Student: The target is the ribosomal silencing factor RsfS from Gleimia, with this sequence: MAISAQAREILDIAVAASEAKLGINPVALEVTDRMPFTDVFLVVSAESPRQVNAIANEIVDELIKHGHKRAKMEGKDEASWILVDCRDVIVHVMLDEKREFYALERLWADAPEVPIEVTPR

The starting design is a 68-residue minibinder: MFENLTKEERKMLEVEQLAELRELVVKAINRRIAEAPKGDTKEIAKLKKSRAKVKADVNEEKIKVLNR

Modelled complex:
């Protein structure tokens, strides 16, 4: 029971939204012990700035549909790396090329992965 | 087609990415602090501690990268 039920719900919505916009290689990390202001980092990549924006916007739109507070975005103007602050979940949406330079997982390499369902392809 | 990075070039890109990570996360925390109800001193203190920890963790990783 590493993450709260609310964090799990938000994470599942964000993952589904990312999948709907063809997000690449989603990975979720439990960061509760490292980052007390949140429970989960979700990292997903995209092939273009347009797709980065599409994923970020879909996450926000789907959260609103499910009754969650409107998420806040940082980095939207450049659209190469957008942070979506969903409170209990922080989503990093980035260009795939930017993700390859440094895996965010290295900074928190000992953080447990949170299971996510990547639905049908 | 210029994708072969030297070791030094890779280090510098990693340092830049760490700086971008810090900037984005710190901006998100600062927004939460600004939007928090004024009387919610416990939440604000938690956010300030989180901000300090993010800065420290990023700095520590930057040092590790530069020392490789």
């Amino acid at each position: 029971m590493a993450i709260s039920a609310q964090a799990r719900e938000i994470l599942d919505i964000a993952v589904a939204a990312s999948e709907a916009k063809l997000g690449i290689n989603p990975v979720a990390l439990e960061v509760t012990d490292r980052m007390p202001f949140t429970d989960v980092f979700l990292v997903v990549s995209a092939e273009s700035p347009r797709q980065v924006n599409a994923i970020a916007n879909e996450i926000v739109d789907e959260l609103i549909k499910h009754g969650h507070k409107r998420a806040k975005m940082e980095g939207k103007d450049e659209a190469s790396w957008i942070l979506v602050d969903c409170r209990d979940v922080i989503v990093h949406v980035m260009l795939d090329e930017k993700r390859e330079f440094y895996a965010l997982e290295r900074l928190w390499a000992d953080a447990p992965e949170v299971p996510i369902e990547v639905t049908p392809r | 087609m210029f994708e072969n990075l030297t070791k030094e070039e890779r280090k510098m890109l990693e340092v830049e990415q760490l700086a971008e990570l810090r900037e984005l996360v710190v901006k998100a925390i600062n927004r939460r602090i600004a939007e928090a109800p004024k009387g919610d001193t416990k939440e604000i203190a938690k956010l300030k501690k989180s901000r300090a920890k993010v800065k420290a963790d990023v700095n520590e990783e930057k040092i590790k990268v530069l020392n490789r």

Tutor: All the structures and binding effects we discuss are computed predictions, not experimental measurements.

Student: What does Q17L/R32H do to the binder?

Tutor: It is predicted to impair binding, so we keep the starting design. On the first helix, L17 trades glutamine's hydrogen bond to the target's K98 backbone for packing against K98, F101 and Y102. H32 hydrogen-bonds to target D85, but lacks arginine's salt bridge there and its bonds to the F37 and R87 backbones. Either substitution could be responsible.

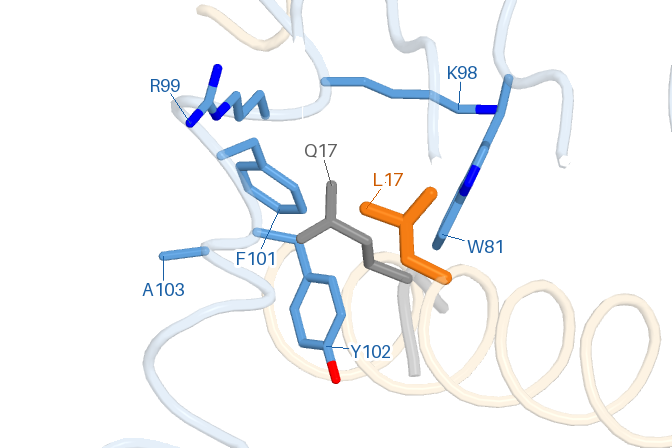
Q17L near target W81, K98, F101 and Y102, with the old side chain gray, the new one orange and target residues blue. Dashes in these pictures mark polar contacts in a single prediction; the text follows the consensus of the predictions, so the two can differ.

Student: How about Q17N/V25M/K27A?

Tutor: Predicted binding improves, and this becomes the working design. N17 keeps glutamine's contacts with target W81 and K98, and A27 still touches target E74. Where V25 meets only the target's F37, the longer, flexible methionine also reaches F41 and L83. Filling that hydrophobic patch plausibly helps, though the step does not isolate it.

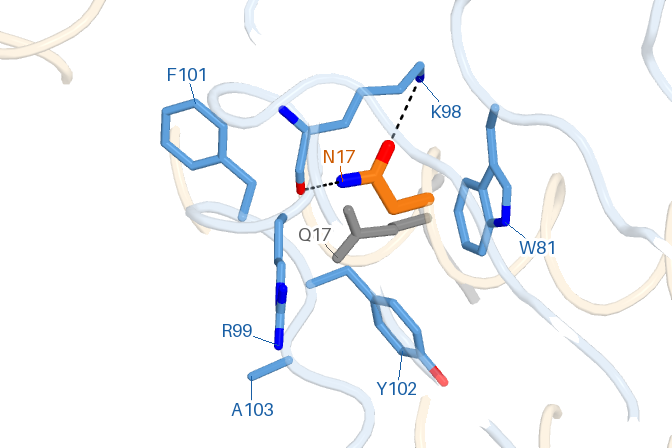
Q17N beside target W81, K98 and F101.

Student: What happens with A27G/R68Q?

Tutor: Predicted binding is essentially unchanged, and neither is kept. Glycine all but loses alanine's contact with target E74. At the binder's tail, Q68 removes a positive charge near target R106 and makes no lasting contact. Both positions may matter little, or their effects may cancel.

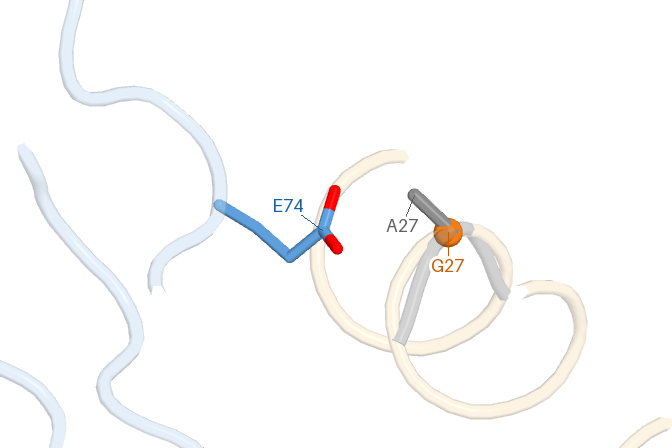
A27G next to target E74.

Student: And A28E/K46L/L47W?

Tutor: That is predicted to impair binding severely. No reliable bound arrangement emerges, so the new contacts are unknown. In the working design, A28 sits against target L83, while on the second helix K46 touches target P36 and L47 grazes F37. Glutamate at 28 might force a charge between hydrophobic L83 and acidic E74 and D85, but that is an inference.

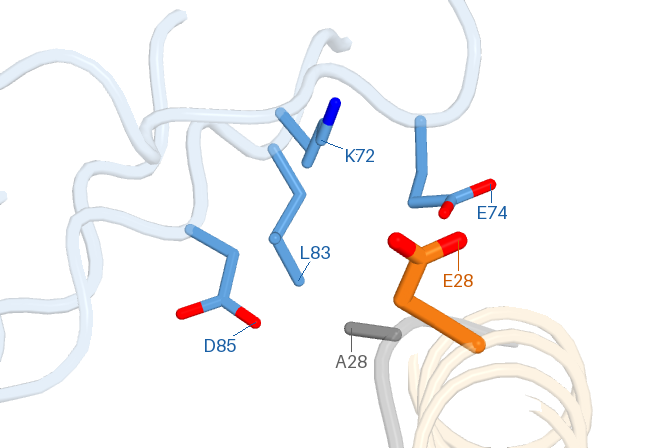
A28E, overlaid on the earlier design's pose, with target K72, E74, L83 and D85.

Student: What does the step L24E/R32Y/R68V give?

Tutor: A large predicted loss of binding, with no trustworthy placement of the binder. L24 normally lies against target E74, W81 and L83, where a glutamate would presumably meet both a like charge and a greasy surface. Tyrosine at 32 cannot reproduce arginine's salt bridge to target D85, and V68 removes the tail's charge. Their separate effects are unknown.

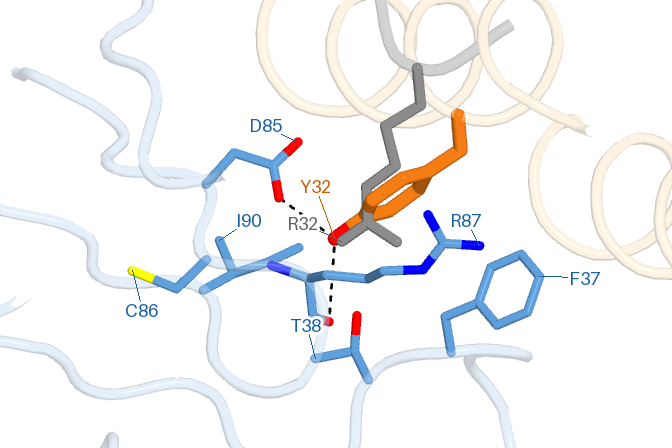
R32Y among target F37, D85, R87 and I90.

Student: What about L21K/K46N?

Tutor: The pair is predicted to impair binding and is dropped. L21 nestles among target W81, L104 and W108. Lysine still reaches both tryptophans and adds Y102 and L107, but leaves L104 and brings a charge into a largely nonpolar pocket, which is probably costly. N46 also lets go of target P36.

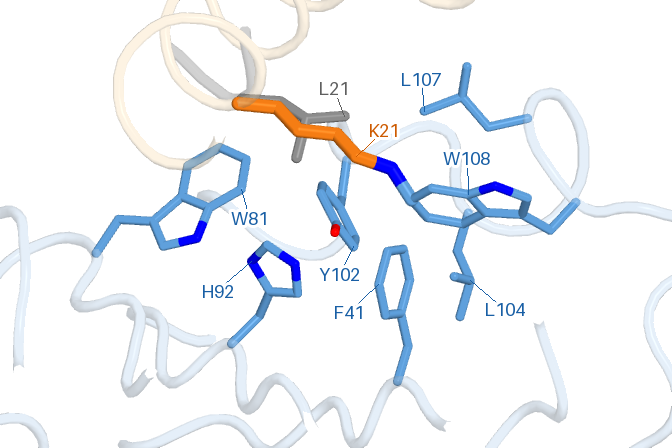
L21K among target W81, Y102, L104, L107 and W108.

Student: How does L5E/A28Y fare?

Tutor: Predicted binding is greatly impaired. E5, in the binder's opening loop, loses leucine's contact with target F101. Y28 extends beyond target L83 to F37 and I90 and hydrogen-bonds to D85, yet binder F2 and N17 lose their hold on target F101, W81 and K98. The bulky ring may shift the helix, so extra local contacts need not help overall.

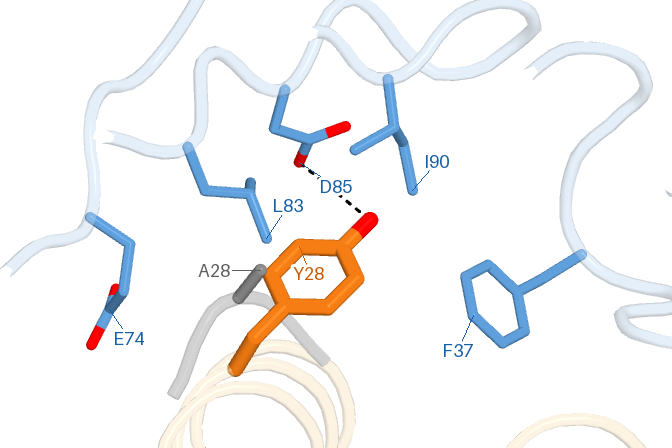
A28Y with target F37, L83, D85 and I90.

Student: Does R10K/N17Q change anything?

Tutor: It leaves predicted binding about the same, so the working design stands. K10 loses arginine's contact with target F101. Q17 keeps the hydrogen bond to the target's K98 backbone but slips off W81. Either amide seems acceptable here.

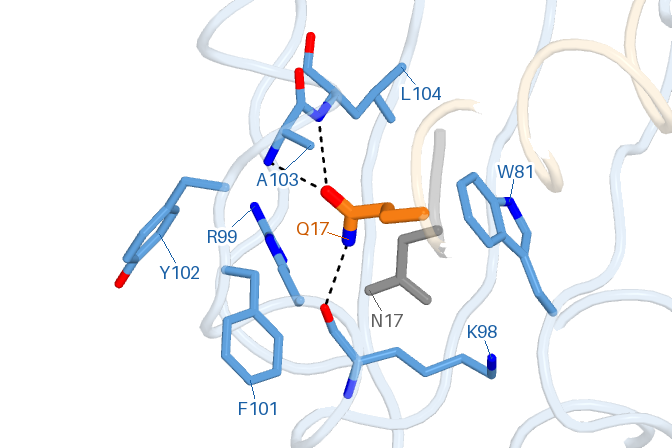
N17Q near target W81, K98 and F101.

Student: And R10K/N17L?

Tutor: Again no appreciable change is predicted, and it is set aside. K10 touches target F101 this time, while L17 replaces the backbone hydrogen bond with packing on target W81, K98 and F101. Since leucine is tolerated here, R32H becomes the likelier culprit in the first step, although the surrounding sequence differs.

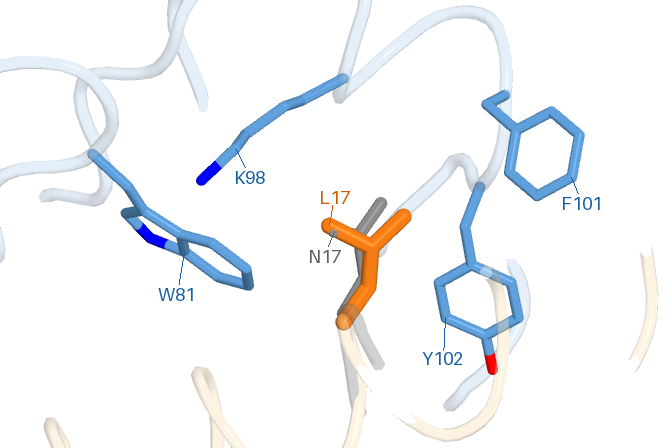
N17L with target W81, K98, F101 and Y102.

Student: What comes of L13A/E14A/R32E?

Tutor: It is predicted to impair binding sharply. A13 still touches target F101, but A14 moves from F101 to Y102 and gives up the salt bridge to target R106. E32 pairs with target R87, yet faces D85 with a like charge and loses arginine's backbone hydrogen bonds. Every replacement of R32 so far accompanies a loss, though always alongside other substitutions.

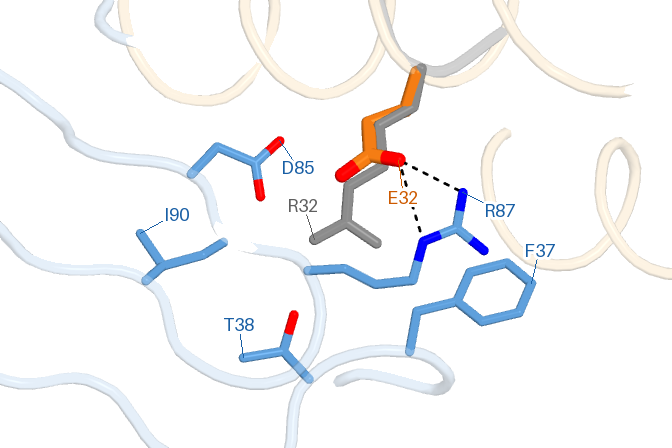
R32E near target F37, D85 and R87.

Student: How about E20Q/L21Y?

Tutor: This is predicted to improve binding, and it becomes the working design. Q20 stays against target W81 and exchanges a salt bridge with K98 for hydrogen bonds to S80 and K98. Y21 retains leucine's contacts with target W81, L104 and W108 and adds F41, H92 and L107. A large, uncharged ring seems to suit this aromatic pocket, although Q20 may share the credit.

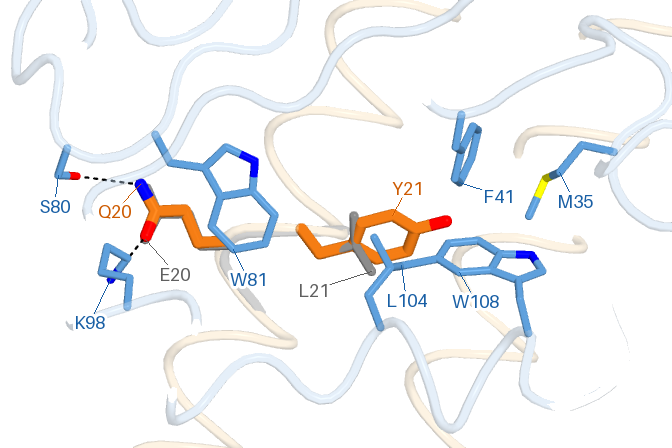
L21Y and E20Q with target F41, S80, W81, K98, L104 and W108.

Student: What is the effect of F2L/L18A/A28E?

Tutor: Predicted binding suffers heavily, and no dependable complex forms in the model. The substitutions shrink F2, which rests on target E97 and F101, and L18, which rests on target A103. They also put glutamate where A28 meets target L83. A28E is common to this step and an earlier large loss, making it a suspect without proving its role.

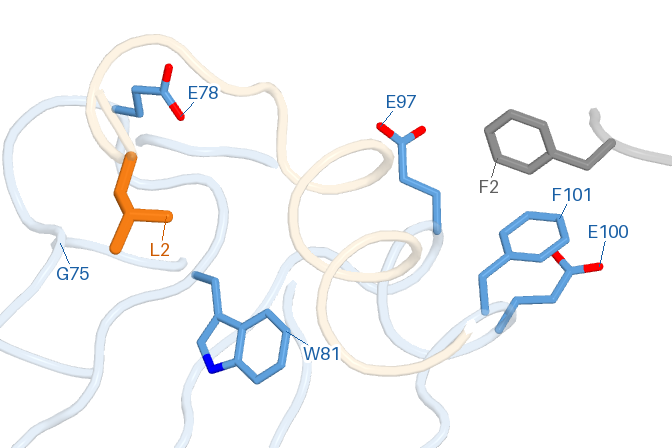
F2L, overlaid on the earlier design's pose, near target E97, E100 and F101.

Student: And R31T/K49E/S50G?

Tutor: Predicted binding holds roughly level, and none is carried forward. T31 hydrogen-bonds to target E74, replacing arginine's salt bridge there and its contacts with K72 and the M73 backbone. On the second helix, E49 gains contact with target P36, while G50 only brushes the target's F37, which serine rests against. R31 appears more replaceable than its neighbour R32.

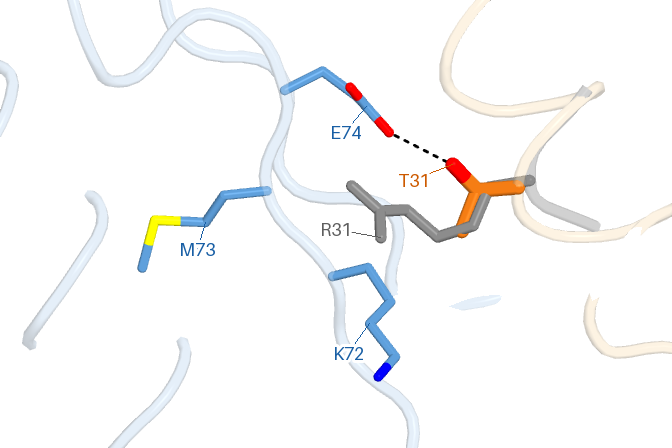
R31T beside target K72, M73 and E74.

Student: What does E23D/D57M do?

Tutor: It makes little predicted difference, so we stay with the working design. Neither acid at 23 steadily engages the target. D57 only skims target M35 and L107, whereas methionine lies against R34 and W108. The contacts do not explain why that added packing brings no gain.

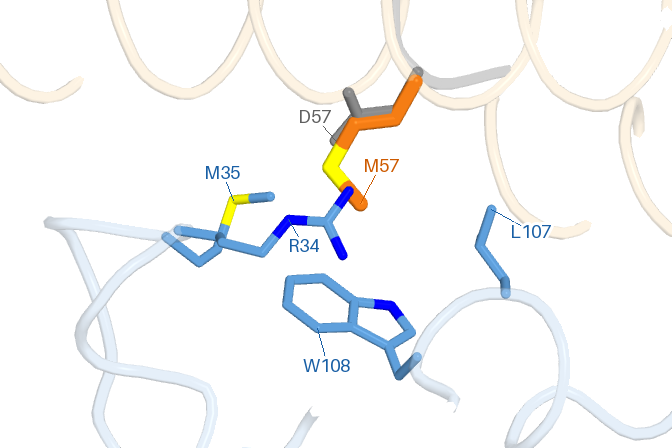
D57M with target R34, M35, L107 and W108.

Student: How does F2N/N17F/R68A compare?

Tutor: It is about even in predicted binding and is not adopted. N2 keeps target F101 but loses E97, and A68 makes no persistent contact. F17 surrenders hydrogen bonds to target K98 and F101 for packing against W81, M94, K98, Y102 and L104. Position 17 apparently accepts either polar or hydrophobic interactions.

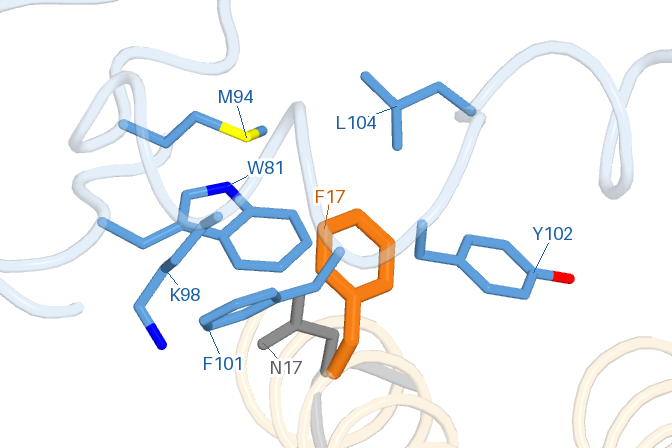
N17F among target W81, M94, K98, Y102 and L104.

Student: What about L18R/Q20M/E61D?

Tutor: These are predicted to impair binding substantially. R18 keeps leucine's contact with target A103 and hydrogen-bonds to the Y102 and A103 backbones, but brings positive charge close to target R106. M20 stays on target W81 without glutamine's hydrogen bonds. The shorter D61 still touches target L107 but loses the salt bridge to R106. Poorer charge matching around R106 may contribute, as may the lost hydrogen bonds.

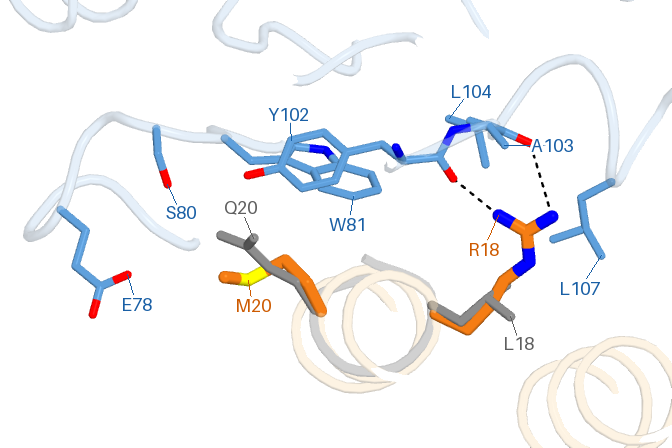
L18R and Q20M with target S80, W81, Y102 and A103.

Student: Which design is best overall?

Tutor: The one carrying Q17N/E20Q/L21Y/V25M/K27A. It is predicted to bind far better than the starting design, with a confidently modelled interface.

Its sequence is: MFENLTKEERKMLEVENLAQYRELMVAAINRRIAEAPKGDTKEIAKLKKSRAKVKADVNEEKIKVLNR

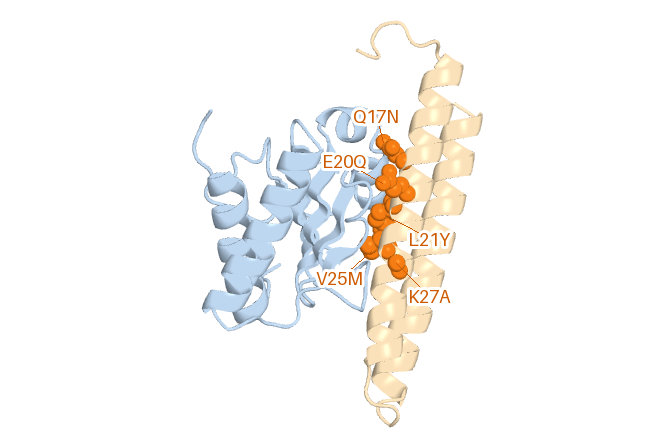
The final complex, with the target pale blue, the binder pale orange and side chains that differ from the start as orange spheres.

Student: So what does this target want from a binder?

Tutor: The predictions favor a helix with a hydrophobic core against the target's W81, L83, F37, F41, L104 and W108. On the binder, that means tyrosine at 21, leucine at 24, methionine at 25 and a small alanine at 28. Around that core, they favor R32 for target D85 and the nearby backbone, Q20 for target S80 and K98, L18 against target A103, and E14 and E61 opposite target R106. Binder positions 10, 17, 23, 27, 31, 57 and 68 look more forgiving.

They argue against charge at 21 or 24, bulk or charge at 28, replacing R32, and adding positive charge near target R106. Because the substitutions come in groups, these preferences are inferred from patterns across steps.